The target is the ALG13 subunit of UDP-N-acetylglucosamine transferase from the fungus Wallemia, possibly only one domain of it; with its partner ALG14, ALG13 adds the second sugar of the lipid-linked precursor used in N-glycosylation. The binder is an 82-residue helical minibinder. Nothing here was measured in a laboratory: the structures and the binding outcomes alike are computational predictions.

Target sequence: MTKSALITVGSTRFDGLIGQCKDIVEALAKQGYTRVVVQHGKSPLPEGLDGCVTEAFEYTDSLSKYIEQSDIVISHAGACTGTVIEVLRSNKKLVVVHNEKLLDDHQKELAVRLSRLGYCVHSSVENLLSTLHATDLDKVSPAAFPEFAADRVRRFFDGQAGFPV
Starting binder sequence: QSLFEDFQRAAQTAKSEREFVNKILDILAKRSKKLGEKVRNLAKYADKDPEYFKRQLKKIVKQIASSPEDEEKSIEAIDLYL

The predicted pose of the binder on its target:
Amino acid sequence: MTKSALITVGSTRFDGLIGQCKDIVEALAKQGYTRVVVQHGKSPLPEGLDGCVTEAFEYTDSLSKYIEQSDIVISHAGACTGTVIEVLRSNKKLVVVHNEKLLDDHQKELAVRLSRLGYCVHSSVENLLSTLHATDLDKVSPAAFPEFAADRVRRFFDGQAGFPV
Amino acid sequence: QSLFEDFQRAAQTAKSEREFVNKILDILAKRSKKLGEKVRNLAKYADKDPEYFKRQLKKIVKQIASSPEDEEKSIEAIDLYL
Repeated sequence: MTKSALITVGSTRFDGLIGQCKDIVEALAKQGYTRVVVQHGKSPLPEGLDGCVTEAFEYTDSLSKYIEQSDIVISHAGACTGTVIEVLRSNKKLVVVHNEKLLDDHQKELAVRLSRLGYCVHSSVENLLSTLHATDLDKVSPAAFPEFAADRVRRFFDGQAGFPV
Repeated sequence: QSLFEDFQRAAQTAKSEREFVNKILDILAKRSKKLGEKVRNLAKYADKDPEYFKRQLKKIVKQIASSPEDEEKSIEAIDLYL
């Protein structure tokens, strides 16, 4: 009935994502995701957003309860590596958003690879609204993430391992 | 017959990296009688020379993938999981 979403940038700053949150919340609501929680980190909330969402905060010690309560998570690719892995392990619908203005090609590369393997939807921040409008979120069915690979994927997010060429 | 779908099913059911390696070697061996002998010989390198093992896996995938997309995704799976 009521579907839930989590939008998170961790404790970082991602003004391009947080600045769009009113439009993102509207796009989610049109598909029945009306309970929305926003962790906005160091980014200022758009004026009036706090009246449009269920909860908004800068930081929490643990996202685990918010992830568990959510049907879909929209996460910055540069957010805490543990957050992305935890969402994958929970088999929740995941949208990973990269910031083209940041010099971190390995996070974008990994997000693209995870998407190709069926674990998430990947988008640039510029294309996020069009992606949400074009995707039937109810039909997103992420593949089960293999537990044996979690440490390797974590190292890729942290930049400690590269893809061979 | 998609090699990538077989690899993903193996990844989803494996309880360890070792079990995943064994499953994909079985998948490859079943795809070609000629590959069965090569795959058996390759298996001993999984621990001894992982980079050589991965390179040889990718060569086999390039030979037997059902399409360019199947090849690309199968190689991506090898890179991500191994």

The site on the target is formed by two helical stretches and the loops beside them. One helix offers Leu110, Arg113, Leu114, Arg116 and Leu117; the other offers Phe148, Ala149, Arg152, Val153 and Phe156. Tyr119, the loop from Ala143 to Pro146, and Phe163 and Pro164 complete it. It is a greasy surface studded with three arginines.

The starting binder met this surface mainly with its last helix. There Glu72 and Glu76 formed salt bridges with the target's arginines, Asp79 paired with Arg113, and Leu80 and Tyr81 lay against nonpolar residues. Binder residues Phe4, Ala11, Ala14 and Phe20 added contacts from the first two helices and the loop between them. This design was the first reference; a candidate replaced it only by ranking better.

The first candidate carried K58T and L82W. It underperformed the reference in silico, and the reference stayed. Lys58, on helix 4, had only grazed target Pro164, while Leu82, at the chain's end, had made a backbone hydrogen bond to Arg152. The candidate had no reliable predicted placement, so its new contacts are unknown. Tryptophan's much greater bulk at the terminus may have been hard to fit.

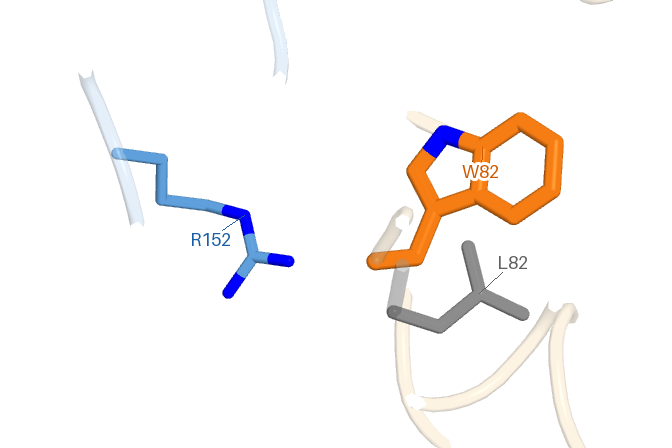
L82W beside target Arg152, with the old side chain in gray, the new one in orange and the target in blue. In every panel, a dashed line is a polar contact in that particular model; the discussion ignores those that don't recur across predictions.

The next candidate combined Q8M, E76R and L82F. Predicted affinity decreased, and the reference was kept. Gln8 had lightly touched target Leu117 and Tyr119, and Glu76 had bridged Arg113 and Arg116. No dependable pose emerged. A likely contributor is charge: Arg76 would bring a positive side chain to a patch that is already positive.

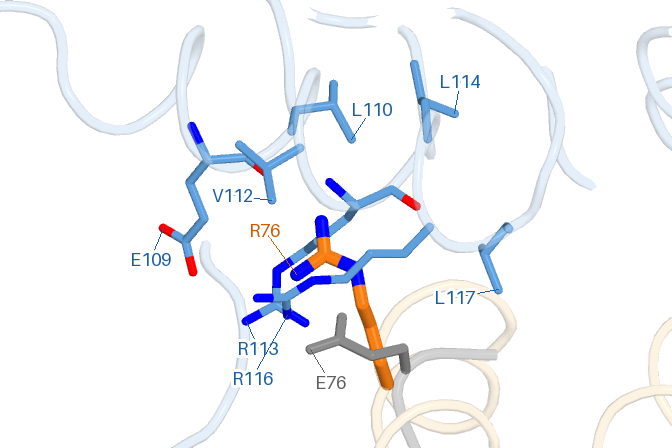
E76R laid onto the earlier design's pose, near target Arg113, Arg116 and Leu117.

A14I and K54E came next. Together they were expected to hurt binding, so neither was carried forward. Ala14, in the loop after helix 1, had rested on target Phe148; Lys54, on helix 4, had sat near Arg152, a pairing of like charges. Reversing that charge looks sensible on paper, yet the complex was not confidently placed. The larger isoleucine may have crowded Phe148, though the pair cannot be separated.

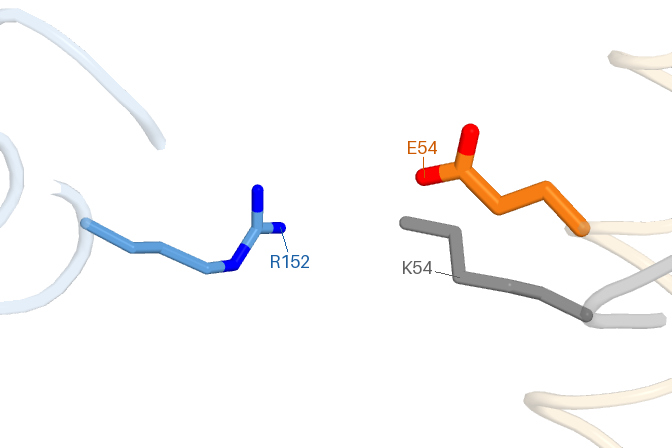
K54E laid onto the earlier design's pose, facing target Arg152.

Another candidate brought A11V, E72R and E76P. It ranked below the reference in silico, which remained unchanged. Ala11 had nestled against target Pro146 and Phe148, while Glu72 and Glu76 had supplied negative charge to the arginines. Again the model found no trustworthy arrangement. Proline is a poor fit inside a helix, which may have disturbed the binder's main contact surface.

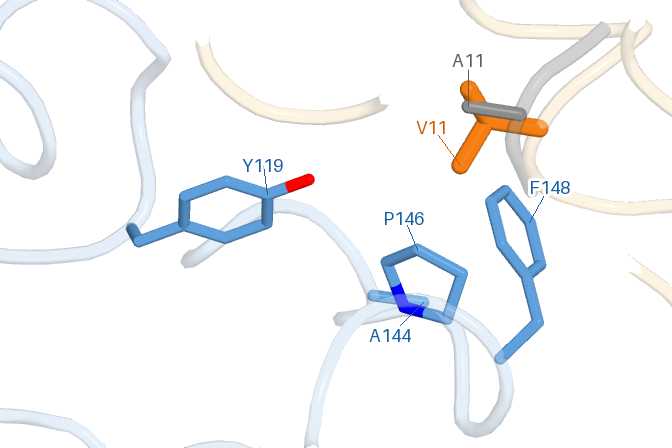
A11V near target Tyr119, Ala144, Pro146 and Phe148.

With A77S and L82R, predicted affinity was essentially unchanged, and the reference was retained. Residue 77, on the last helix, brushed target Leu117 both before and after. Arg82 lost the backbone hydrogen bond to Arg152 and only skimmed that residue. Elsewhere, Tyr81 gained contact with Ala149 while Leu80 lost Val153. These small gains and losses may simply have offset one another.

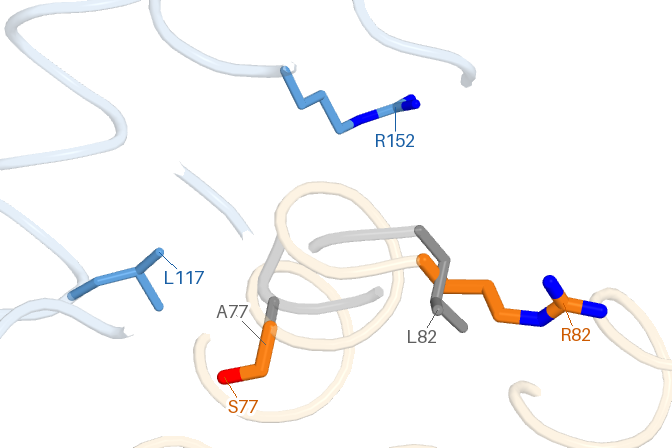
L82R and A77S, with target Leu117 and Arg152.

D79F and Y81F were then introduced together. The candidate outperformed the reference in silico and became the new reference, carrying both changes forward. Asp79 had paired with target Arg113 and touched Pro164; Phe79 kept only the Pro164 contact. Phe81 gave up tyrosine's hydrogen bond to Tyr119 but still packed against Tyr119, Pro146 and Phe148, and added Ala149 and a backbone hydrogen bond to Arg152. Nonpolar rings probably suit this greasy area better, although the pair does not show which change mattered more.

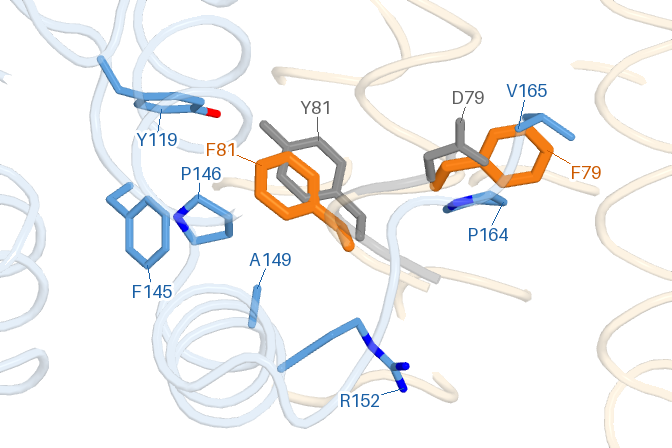
Y81F and D79F near target Tyr119, Pro146, Ala149, Arg152 and Pro164.

I64V and L80F followed. Predicted affinity fell by a large margin, and the reference stood. Ile64, on helix 4, had no steady contact with the target, whereas Leu80 had packed against Val153 and Phe156. No credible pose was recovered. The broader phenylalanine may not fit where leucine did, but the model gave no contacts to confirm this.

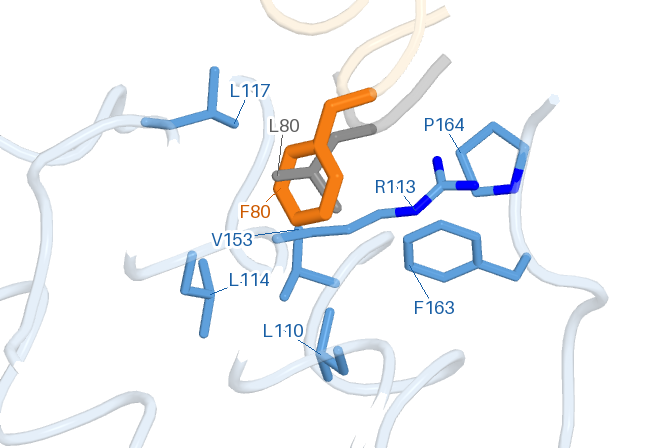
L80F among target Leu110, Leu114, Leu117, Val153 and Phe163.

The following candidate shortened two acids, E17D and E72D. It performed about as well as the reference in silico, so the reference was not replaced. Glu17, on helix 2, had bridged target Arg152; Asp17 leaned on Phe148 instead. Glu72 had bridged Arg116, and Asp72 held no steady contact. The shorter side chains probably could not reach as far, yet the prediction hardly registered the two lost salt bridges.

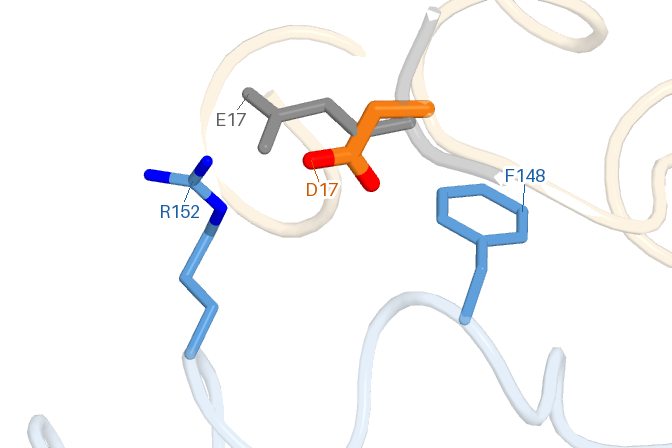
E17D near target Phe148 and Arg152.

E17F, E72W and F81W placed three aromatic residues at once. The combination was expected to hurt binding badly and was set aside. The reference had salt bridges from Glu17 and Glu72, and Phe81 lay among target Tyr119, Pro146, Phe148 and Ala149. The candidate yielded no reliable placement. So much added bulk may have been too much for the interface, but the individual effects cannot be told apart.

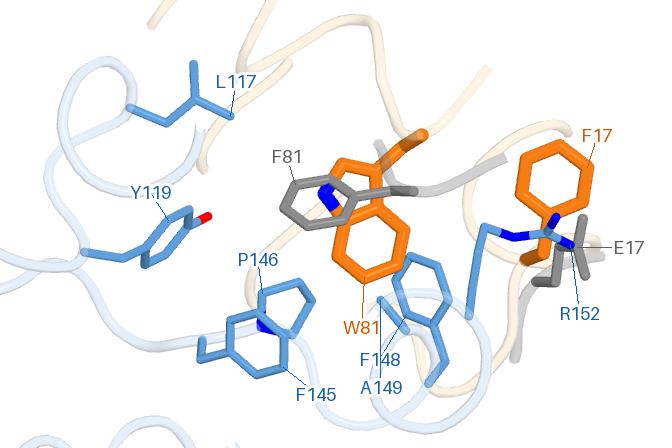
F81W and E17F laid onto the earlier design's pose, near target Tyr119, Phe148 and Arg152.

Q12V, T13E and A77L formed the next set. Predicted affinity increased, and all three changes entered the reference. Val12, on helix 1, kept the contact with target Ala144 that Gln12 had made. Glu13 had no steady contact, as with Thr13, and Leu77 still only grazed Leu117. Glu17 now rested on Phe148, and Phe81 also reached Phe145. A nonpolar valine suits an alanine neighbor, but the contacts explain the gain only in part.

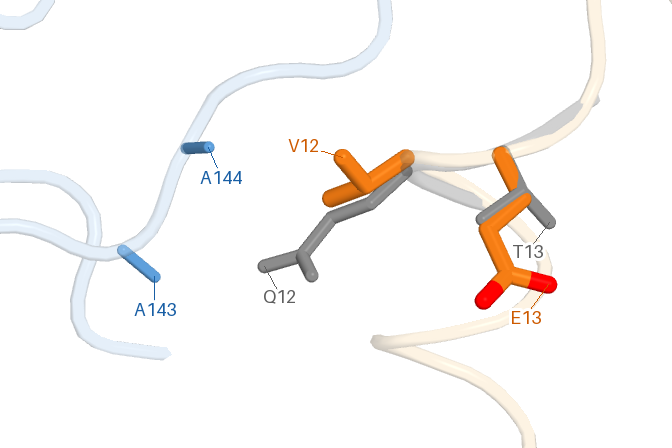
Q12V and T13E, with target Ala143 and Ala144.

Next came A14V and S16D, in the loop between the first two helices. This candidate ranked better than the reference in silico, and both changes were adopted. Val14 still packed against target Phe148, and residue 16 still touched it lightly. Val12 also gained contact with Pro146. Valine offers more nonpolar surface to Phe148 than alanine does, a plausible source of the gain, although S16D was not tested alone.

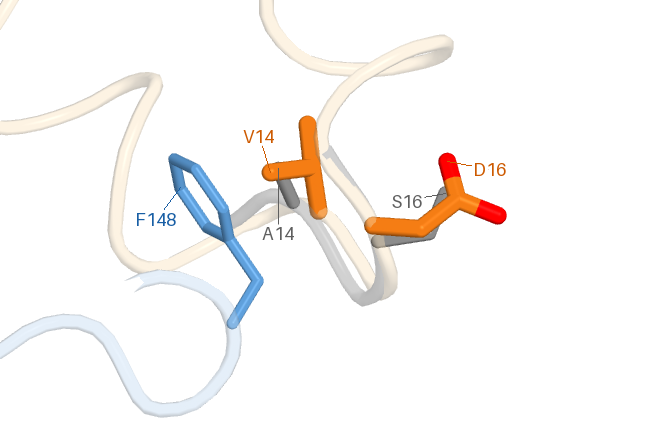
A14V and S16D beside target Phe148.

K73Q, E76Y and F79S altered three positions on the last helix. The prediction was level with the reference, which stayed in place. Lys73 had packed on target Leu117; the Gln73 side chain instead bonded to the backbone of Arg116. Tyr76 lost the salt bridge to Arg113 but packed on Arg113, Arg116 and Leu117. Ser79 bonded to Arg113 and still touched Pro164, while Val12 lost Pro146. New polar and packing contacts may have compensated for those given up.

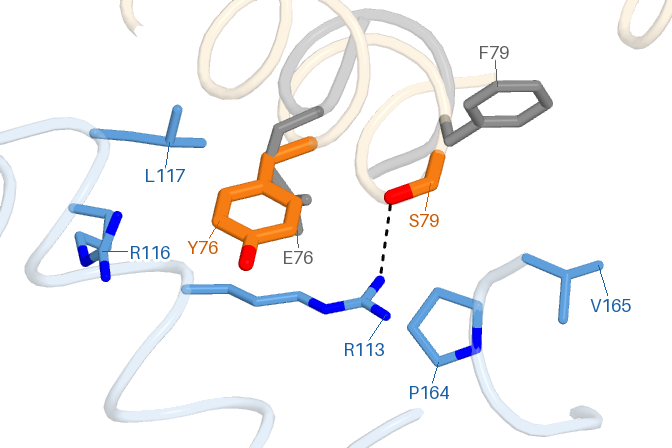
E76Y and F79S near target Arg113, Arg116, Leu117 and Pro164.

V14E was paired with K73R. The candidate fell far behind the reference in silico, and neither change was kept. Glu14 barely met target Phe148, where Val14 had packed well, and Val12 lost Pro146. Arg73 bonded through its side chain to the backbone of Arg116, much as Gln73 had done without a penalty. Suspicion therefore leans toward the charged glutamate facing an aromatic ring, though this is not proven.

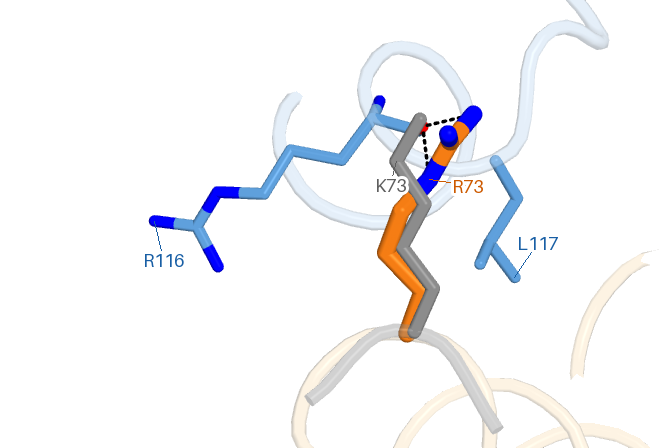
K73R near target Arg116 and Leu117.

F4Y, F20M and E76D were tried together. Predicted affinity dropped sharply, and the reference was unaltered. Phe4 had packed on target Leu117, Phe20 on Phe148, and Glu76 had both bridged Arg113 and packed beside it. No confident arrangement replaced these. Losing an aromatic ring opposite Phe148 may have contributed, but with three contact residues changed, the cause stays open.

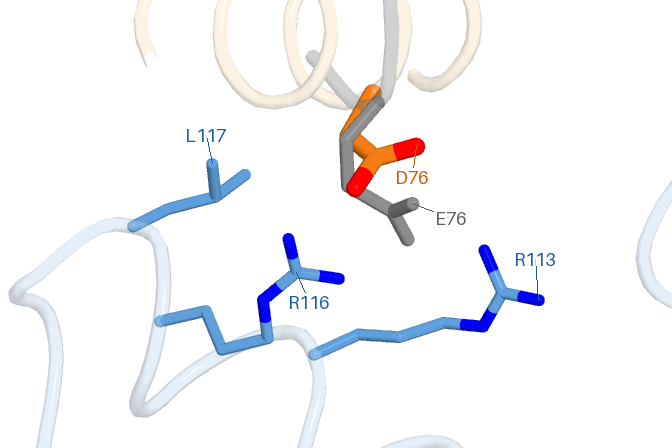
E76D laid onto the earlier design's pose, near target Arg113, Arg116 and Leu117.

K73L and L82Y made up another candidate. It was expected to hurt binding strongly, so the reference held. Lys73 had packed on target Leu117, and Leu82 had made its backbone hydrogen bond to Arg152. The model offered no dependable pose. A bulky ring at the chain's end may again have been awkward, but no contacts are available to test that idea.

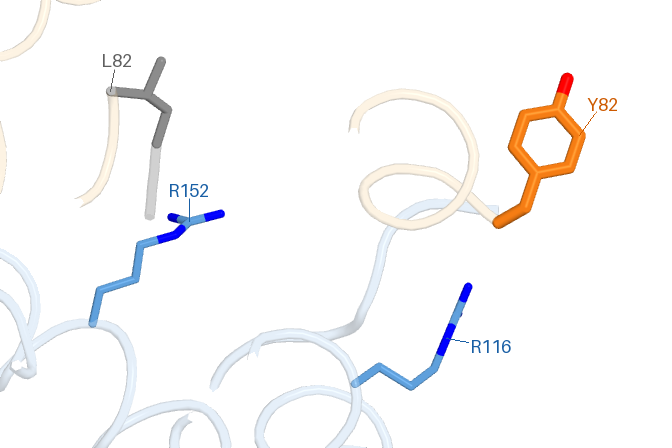
L82Y laid onto the earlier design's pose, near target Arg116 and Arg152.

F20Y and F81Y each added a hydroxyl to a phenylalanine. In silico the candidate did far worse than the reference, and the phenylalanines remained. Tyr20 still packed on target Phe148. Tyr81 regained a hydrogen bond to Tyr119, but its packing on Tyr119, Phe145 and Val153 disappeared. The polar hydroxyl probably fits poorly among so many nonpolar neighbors, a reading consistent with the earlier gain that included Y81F.

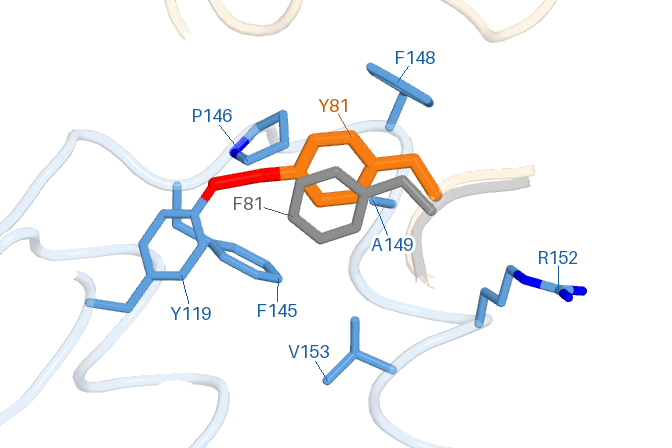
F81Y among target Tyr119, Phe145, Pro146, Phe148 and Val153.

L80F returned, this time with L82Q. Predicted affinity was again much lower, and the reference did not change. Phe80 touched more of the target than Leu80 had, including Leu110, Leu114, Leu117, Val153 and Phe163, and Gln82 kept the backbone hydrogen bond to Arg152. However, Phe79 lost its own backbone bond to Arg152, and Lys73 lost Leu117. The larger ring may have displaced its neighbors; the contact list alone does not account for so large a drop.

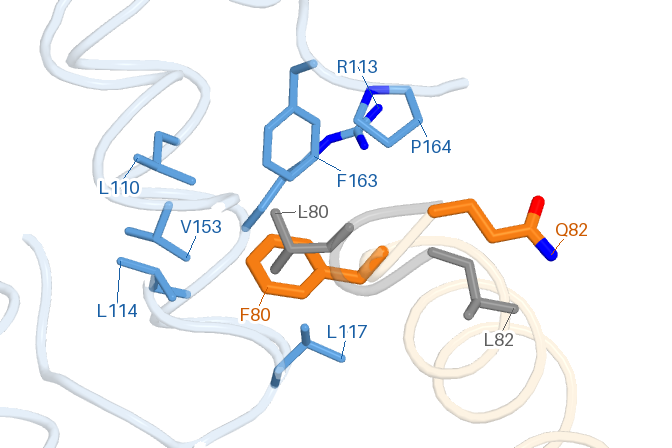
L80F and L82Q, with target Leu110, Leu114, Leu117, Val153 and Phe163.

D16L and F81W were also combined. This candidate greatly underperformed in silico, leaving the reference as it was. Leu16 still only brushed target Phe148. Trp81 kept every packing contact of Phe81, added Leu114, and gained hydrogen bonds, yet the whole pose shifted. Gln8 lost its bond to Tyr119, Val12 lost Pro146, and Glu17 lost Phe148. The bulk of tryptophan may have pushed the binder out of its better position.

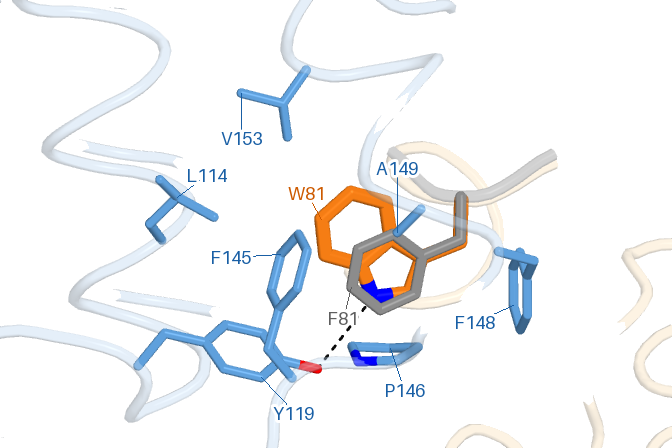
F81W near target Leu114, Tyr119, Phe145, Phe148 and Val153.

The best design overall was therefore the reference established with A14V and S16D. It carried seven changes from the start: Q12V, T13E, A14V, S16D, A77L, D79F and Y81F. Its predicted affinity was far better than that of the starting binder, and its modelled interface was confident.

Best binder sequence: QSLFEDFQRAAVEVKDEREFVNKILDILAKRSKKLGEKVRNLAKYADKDPEYFKRQLKKIVKQIASSPEDEEKSIELIFLFL

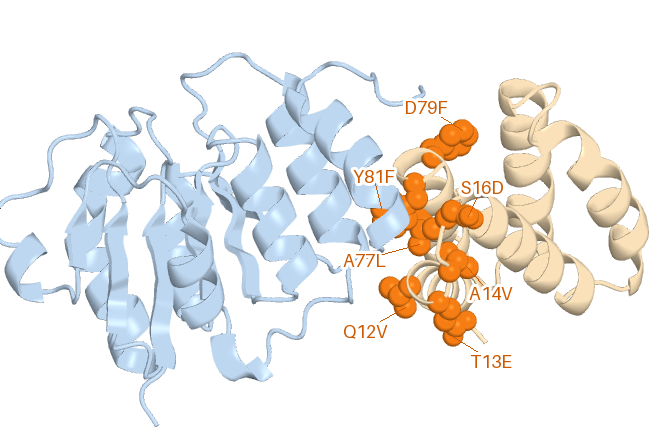
The whole final complex, with the target in pale blue, the binder in pale orange and the side chains that differ from the start as orange spheres.

What this target appears to want is a nonpolar last helix with acids placed near its arginines. The predictions favor phenylalanine at binder position 81, within the pocket of Tyr119, Phe145, Pro146, Phe148, Ala149 and Val153; candidates with tyrosine or tryptophan there ranked far worse than the phenylalanine reference. Leucine is favored at position 80, since both candidates with phenylalanine fell sharply. Phenylalanine at 79 came with a gain, but serine was tolerated in one combination.

Around Phe148, the predictions favor a modest nonpolar residue such as valine at position 14, and phenylalanine at 20. Isoleucine or glutamate at 14, and methionine or tyrosine at 20, appeared only in weaker candidates, always alongside other changes. Valine at 12 suits the nearby Ala144 and Pro146.

Glutamate at 76 remains a sound choice beside Arg113, although tyrosine held level in one set. Arginine, proline and aspartate there all came in losing combinations. The salt bridge from position 72 seems less critical, because shortening that acid cost little. At position 82 no replacement improved the prediction, and large aromatic residues are best avoided. More contact is not automatically better here: side chains that touched more of the target still ranked far worse when neighboring contacts were lost.